Design review of a minibinder against the Kunitz-type protease inhibitor 1 MANSC domain

The target was the MANSC domain of human Kunitz-type protease inhibitor 1.

Target sequence: GVPGFVLDTNASVSNGATFLESPTVRRGWDCVRACCTTQNCNLALVELQPDRGEDAIAACFLINCLYEQNFVCKFAPREGFINY

Starting binder sequence: MRIRIIVGDIVADADLKPLNEPGKFAGTVRARNLTISAVAHKDGDRVTIEAVNVRNVDTGKMYEYEVIPDEDDPYVFRLRRIN

Predicted complex (target, then binder):
């Protein structure tokens, strides 16, 4: 993921981003590895499970942010951060 | 959450996954030569498509579509090309 930012999914999809897969994995780096082995994946979106430990994840999305050779994904600053 | 997306004579059933935002779901489905990516919001029984793109697999090109909800089934949406 991008530290301090979250993906703006509406804007990103409107601009041409594609959700490729949503594999079931246990840890964030497993999500990154899945992206590295998936054709056209250039963003691994990891959602954490704060109540289950720092390295456990709730979801993994593999995303192609390139459309017509442009990076079209948009990010927003994360608000209300609480350290778990 | 499953939704049905209809593009002309193509019918695509997509299994959207929950995002970290409450009530928001996203996913992608391949149907024939189209890849359809969608973001939806569910509020009780009401489902709305907040963003969609439709890509031609052969050319990689995206086209603009308007979303037309089905009058009877809240999980069915038709896409009508606008360009």
């Amino acid at each position: 993921g991008v530290p301090g930012f979250v993906l703006d999914t509406n804007a990103s999809v409107s601009n041409g981003a594609t959700f490729l897969e949503s594999p079931t994995v246990r840890r964030g780096w497993d999500c990154v590895r899945a992206c590295c082995t998936t054709q056209n994946c250039n963003l691994a979106l990891v959602e954490l499970q704060p109540d289950r430990g720092e390295d456990a994840i709730a979801a993994c999305f593999l995303i192609n942010c390139l459309y017509e050779q442009n990076f079209v994904c948009k990010f927003a600053p994360r608000e209300g951060f609480i350290n778990y | 959450m499953r939704i049905r997306i209809i593009v002309g004579d193509i019918v695509a059933d997509a299994d959207l996954k929950p995002l970290n935002e409450p009530g928001k779901f996203a996913g992608t489905v391949r149907a024939r030569n189209l890849t359809i990516s969608a973001v939806a919001h569910k509020d009780g029984d009401r489902v709305t498509i907040e963003a969609v793109n439709v890509r031609n697999v052969d050319t990689g090109k995206m086209y603009e579509y308007e979303v037309i909800p089905d009058e009877d089934d809240p999980y069915v949406f038709r896409l009508r090309r606008i360009n």

All structures and binding effects described here were predicted by computation, and none was measured.

The first mutant combined p.Thr28Gly, p.His41Val and p.Met62Ile, and computed binding went up sharply over the starting design. On the binder's third strand, Thr28 had packed against the target's Phe19 and hydrogen-bonded to its backbone, whereas glycine only grazed it. Ile62 kept the methionine's contacts with target Gly16 and Tyr67 but not Asn15, and position 41 had no lasting contact in either form. Elsewhere, binder Asn20 gained a hydrogen bond to target Glu47, and binder Lys61 a salt bridge to target Glu68. Removing the side chain at 28 may have let the sheet settle better, although no swap was isolated. This became the running best.

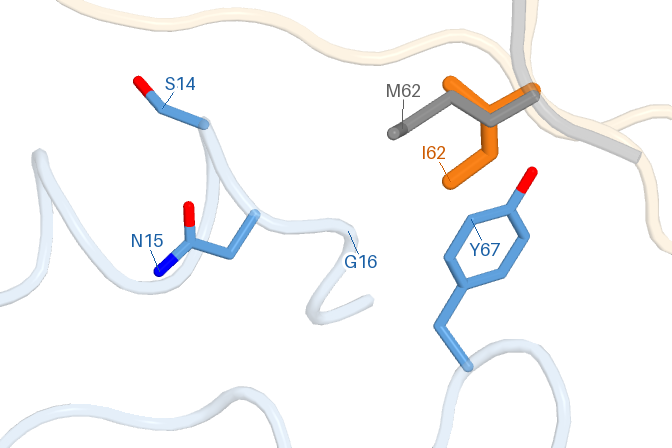
The p.Met62Ile swap, with the old side chain in gray, the new one in orange, and target Ser14, Asn15, Gly16 and Tyr67 in blue. These views use one predicted model apiece and draw its polar contacts as dashes; the text follows the consensus of the predictions, so the two can differ.

Applying p.Gly28Thr and p.Ile62Met brought a large predicted loss, and both were dropped. Thr28 recovered its bond to the target's Phe19 backbone and pressed against Phe19 and Leu20, while Met62 made the same contacts as isoleucine. Val41 alone therefore could not sustain the earlier gain, and position 28 looked the likelier cause, despite threonine's extra contacts.

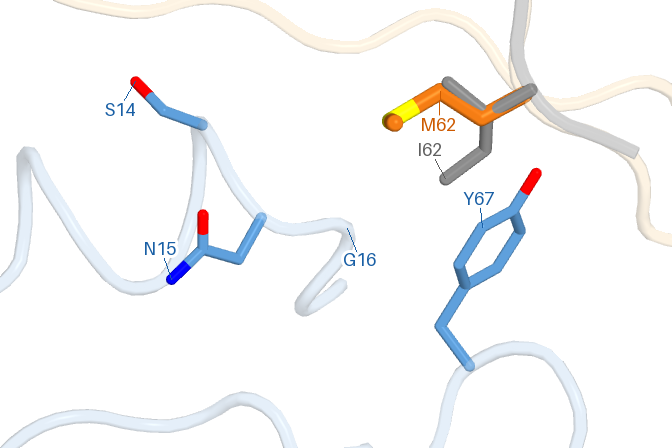
The p.Ile62Met swap beside target Gly16 and Tyr67.

The mutant carrying p.Ile6Glu and p.Thr35Leu came out slightly ahead in the prediction. Position 6 made no stable contact either way. On the binder's fourth strand, Thr35 had only brushed target Phe19, while the longer leucine rested against target Thr18, perhaps adding a little nonpolar packing. Both swaps joined the running best.

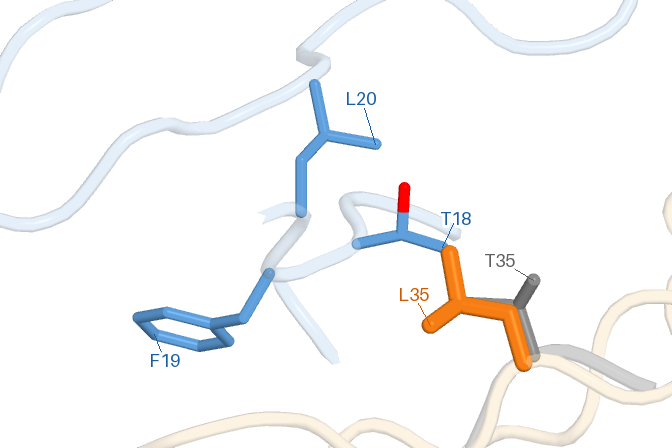
The p.Thr35Leu swap near target Thr18, Phe19 and Leu20.

With p.Ala51Ser and p.Ile62Val, computed binding stayed about level. Ser51 kept alanine's packing against target Asn10 and Val13 and added hydrogen bonding to Asn10, but binder Lys24 lost its own bond to that residue. The smaller Val62 held on to target Tyr67 and let go of Gly16. These changes may have cancelled out, and neither swap was kept.

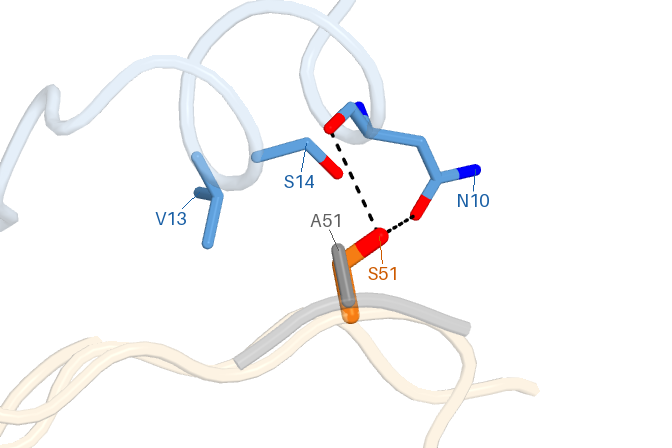
The p.Ala51Ser swap facing target Asn10, Val13 and Ser14.

The pairing of p.Gly28Ile and p.Asn53Trp was strongly disfavored by the calculation and was set aside. Asn53, on the binder's fifth strand, had hydrogen-bonded to the target backbone at Val13 and Ala17. The mutant could not be placed reliably, so its contacts were unknown. Crowding by either bulky side chain was plausible, as was the loss of asparagine's amide bonding.

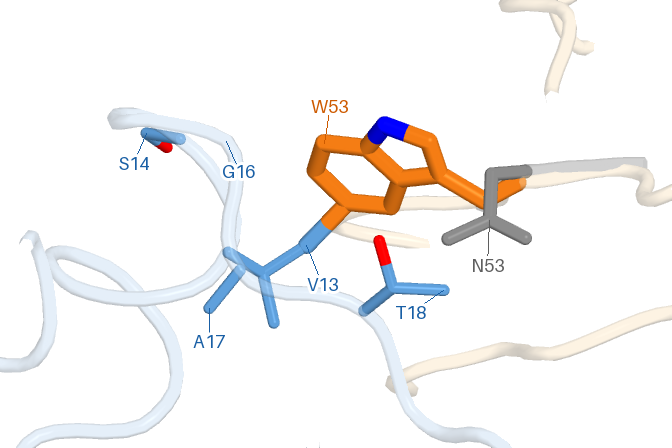
The p.Asn53Trp swap near target Val13, Gly16 and Ala17, with the old binder laid onto the new pose.

Introducing p.Leu35Thr and p.Tyr63His left the prediction essentially unchanged, and the running best stood. This time threonine reached target Thr18 just as leucine had, which suggested that leucine was not essential at 35. Loop position 63 did not engage the target with either ring.

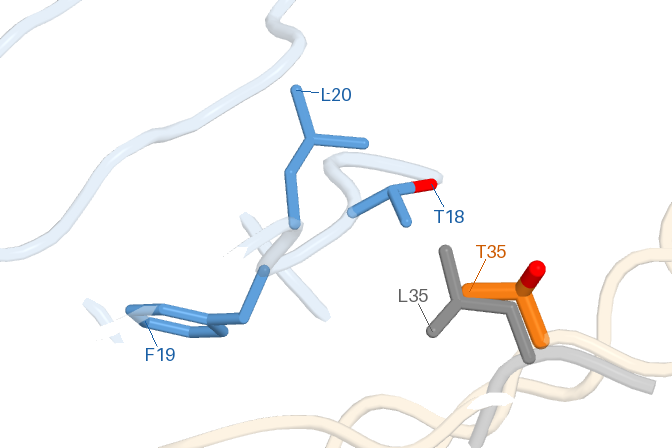
The p.Leu35Thr swap alongside target Thr18, Phe19 and Leu20.

For p.Asn20Leu with p.Lys61Arg, computed binding went down. Leu20 retained the loop's backbone hydrogen bond and packing with target Glu47, but its hydrocarbon side chain could not replace the bond from asparagine's amide. Arg61, although still positive, lost the salt bridge to target Glu68 and merely skimmed Tyr67. Either missing polar contact could have mattered, and the mutant was discarded.

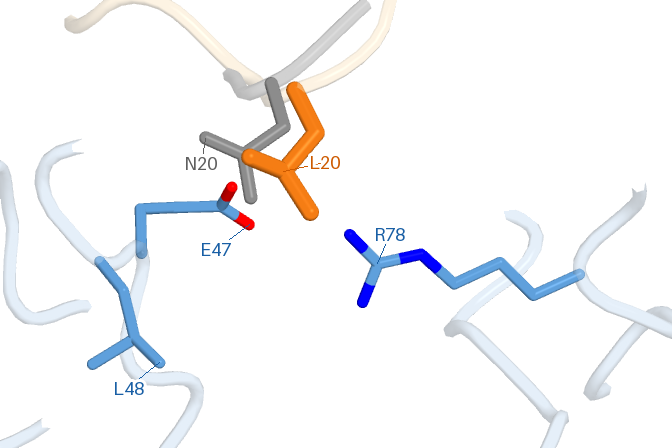
The p.Asn20Leu swap near target Glu47, Leu48 and Arg78.

At the same positions, p.Asn20Phe and p.Lys61Glu came out behind in the prediction and were not retained. Phe20 kept the backbone bond to target Glu47, lost the side-chain bond and lay against target Pro50. Glu61 gave up the salt bridge, as expected of an acid offered to the target's acidic Glu68. The same polar links had gone again, so their contributions remained entangled.

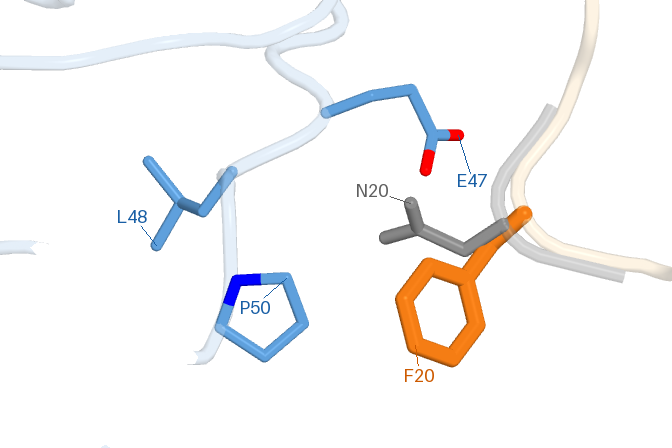
The p.Asn20Phe swap with target Glu47, Leu48 and Pro50.

Combining p.Asn20Leu with p.Gly28Ala produced a large predicted loss, leaving the running best in place. Leu20 again lacked the side-chain bond to target Glu47, and alanine's methyl group now pressed on target Phe19. The drop was steeper than when Leu20 had been paired with Arg61, which implied that even a methyl at 28 was unwelcome.

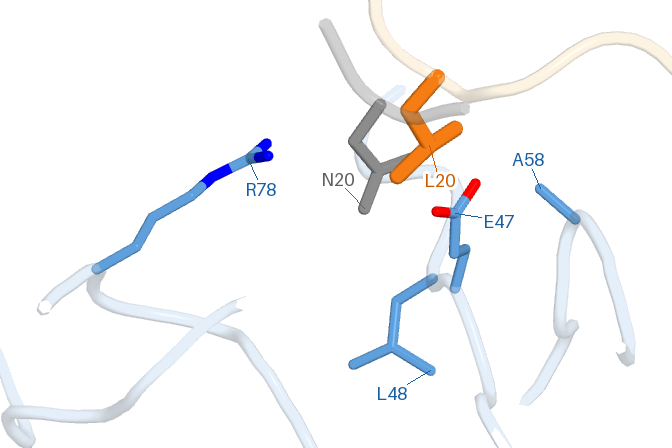
The p.Asn20Leu swap among target Glu47, Leu48, Ala58 and Arg78.

A mutant with p.Pro18Met, p.Leu19Tyr and p.Gly28Ser fell far behind in the prediction and was rejected. Position 18 stayed marginal. Leu19 had sat against target Thr9 and Phe61; tyrosine also reached target Val6, Leu7, Leu45 and Phe81 and bonded to the Leu7 backbone. Ser28 bonded to the target's Phe19 backbone, as threonine had. Meanwhile binder Lys17 lost its packing, and binder Asn20 traded its backbone bond with target Glu47 for bonds to Arg78. Tyrosine may have displaced the loop, but losing Gly28 could equally have explained the result.

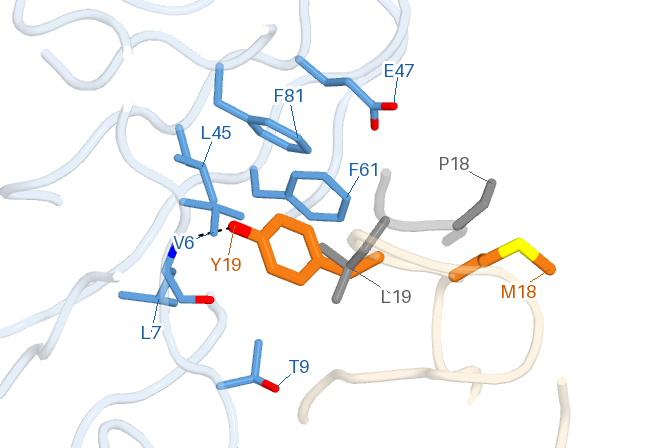
The p.Leu19Tyr and p.Pro18Met swaps with target residues including Leu7, Thr9, Glu47 and Phe61.

Together, p.Leu19Gln, p.Ala26Thr and p.Gly27Leu were disfavored by the calculation, and none was carried forward. Polar Gln19 scarcely reached target Thr9 and Phe61, and the neighboring binder Asn20 lost its hold on target Glu47. Thr26 kept alanine's contact with target Phe19 and added Thr9, while position 27 remained peripheral. Leucine's nonpolar packing at 19 had probably helped to anchor the loop.

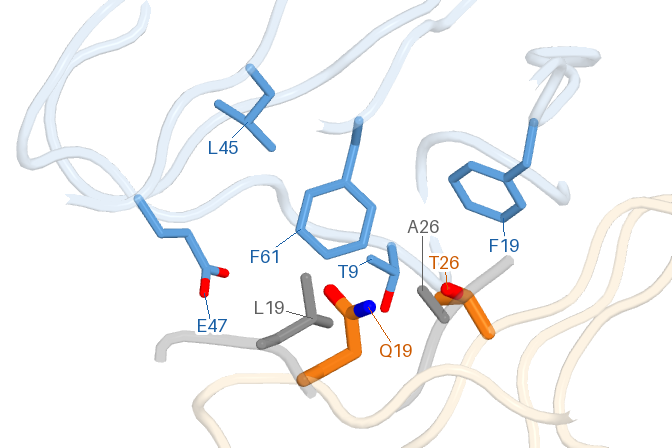
The p.Leu19Gln and p.Ala26Thr swaps near target Thr9, Phe19, Glu47 and Phe61.

After p.Leu35Phe and p.Val39Ser, computed binding went down, so the running best was unchanged. Phe35 extended its contact from target Thr18 to Phe19 and Leu20. On the same binder strand, Val39 had covered Thr9 and Val13 of the target helix; serine hydrogen-bonded to Thr9 and Asn10 but left Val13. Binder Ser37 and Arg55 also stopped packing against target Thr18, and binder Asn20 lost its backbone bond to Glu47. The new bonds may not have repaid the lost nonpolar contact, or the larger ring may have disturbed its neighbors.

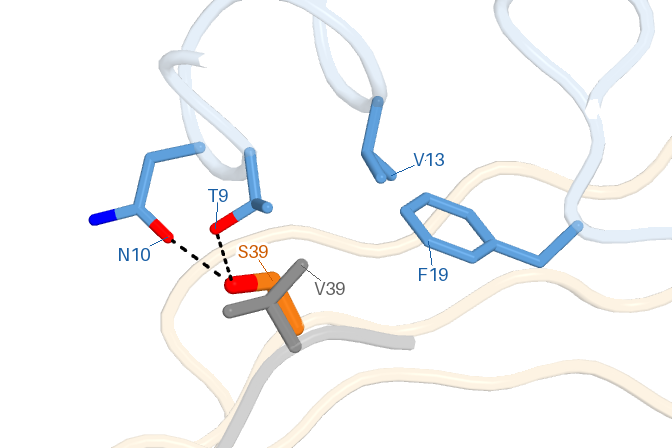
The p.Val39Ser swap beside target Thr9, Asn10 and Val13.

The swaps p.Lys17Thr and p.Glu50Asn gave neither a clear predicted gain nor a loss, and were not adopted. The shorter Thr17 kept contact with target Phe61 but not Ser22. Asn50 touched target Asn10 without glutamate's hydrogen bond, and binder Lys24 lost its bond there too. Those bonds seemed dispensable, although new contacts from binder Leu19 and Asn20 may have compensated.

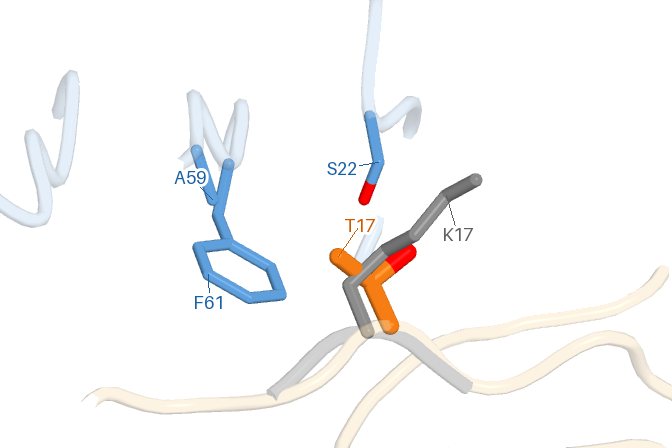
The p.Lys17Thr swap near target Ser22, Ala59 and Phe61.

Making p.Glu6Ile and p.Val57Glu yielded a predicted gain, and this mutant became the running best. Neither position had a persistent target contact before or after. Binder Arg30 gained a hydrogen bond to the target's Leu20 backbone, but nothing at the swapped sites explained the improvement.

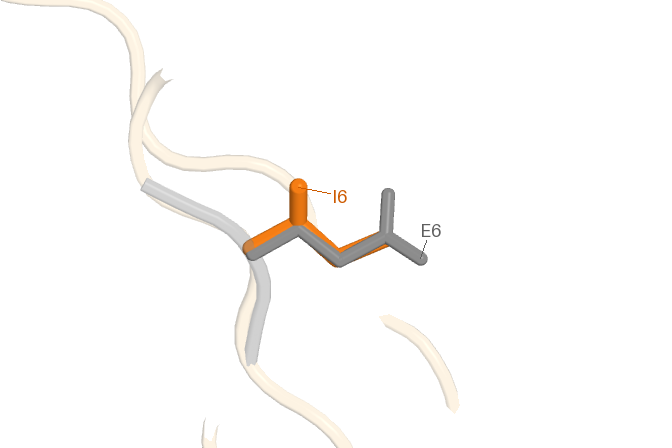
The p.Glu6Ile swap, with no target residue close enough to be drawn.

The combination of p.Asn20Glu, p.Lys24Thr and p.Arg55Thr came out behind in the prediction and was dropped. Glu20 kept the backbone bond to target Glu47 but put a negative charge next to it. Thr24 no longer reached target Asn10, and binder Glu50 also lost its bond there. Arg55 had lain against target Thr18 and bonded to the Leu66 backbone, whereas threonine hardly met Thr18. Both repulsion and shorter reach could have contributed.

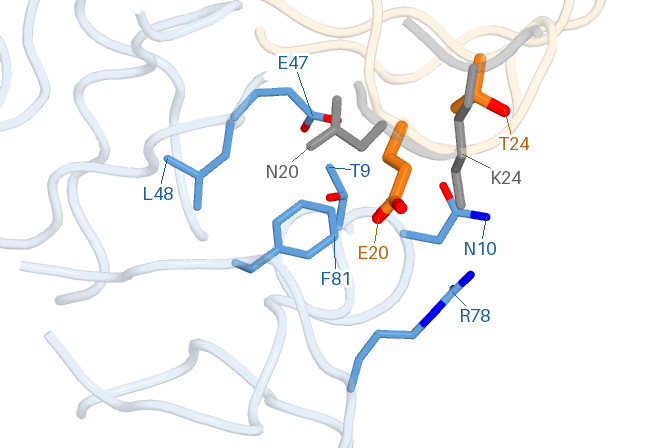
The p.Asn20Glu and p.Lys24Thr swaps with target residues including Asn10, Glu47 and Phe81.

The best design overall came from the p.Glu6Ile and p.Val57Glu mutant. It was far ahead of the start in the prediction, had a confidently modelled interface, and carried the net swaps p.Thr28Gly, p.Thr35Leu, p.His41Val, p.Val57Glu and p.Met62Ile.

Final binder sequence: MRIRIIVGDIVADADLKPLNEPGKFAGGVRARNLLISAVAVKDGDRVTIEAVNVRNEDTGKIYEYEVIPDEDDPYVFRLRRIN

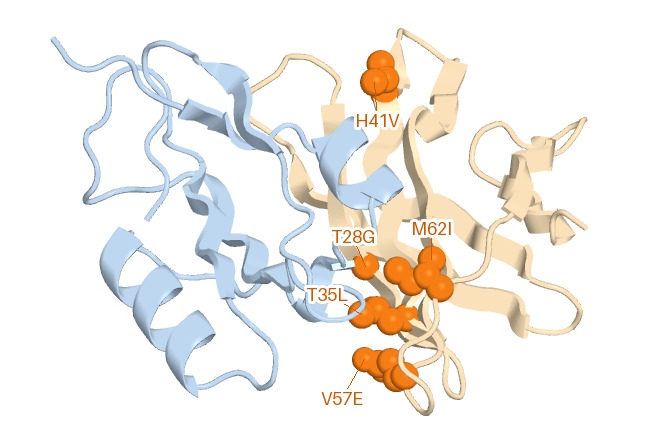
The whole final complex, with the target in pale blue, the binder in pale orange and side chains that differ from the start as orange spheres.

The predictions favored a binder sheet that left room for the target's Phe19. Every mutant that replaced Gly28, whether with alanine, serine, threonine or isoleucine, fell far behind, although each carried other swaps. Around it, the favored designs placed modest nonpolar side chains: Leu19 against target Thr9 and Phe61, Ala26 against target Phe19, and Val39 and Ala51 against the target helix at Val13. Leucine or threonine served at 35 beside target Thr18, and isoleucine or valine at 62 beside target Tyr67.

The favored polar contacts ran from binder Asn20 to target Glu47, and from binder Arg30, Ser37, Asn53 and Arg55 to the target backbone. Lysine appeared preferable at 61, though its salt bridge was not among the final design's contacts, and bonding to target Asn10 looked more negotiable. With the caution that swaps always came in groups, the predictions argued against any side chain at binder position 28, a nonpolar or acidic one at 20, glutamine or tyrosine at 19, serine at 39 and tryptophan at 53.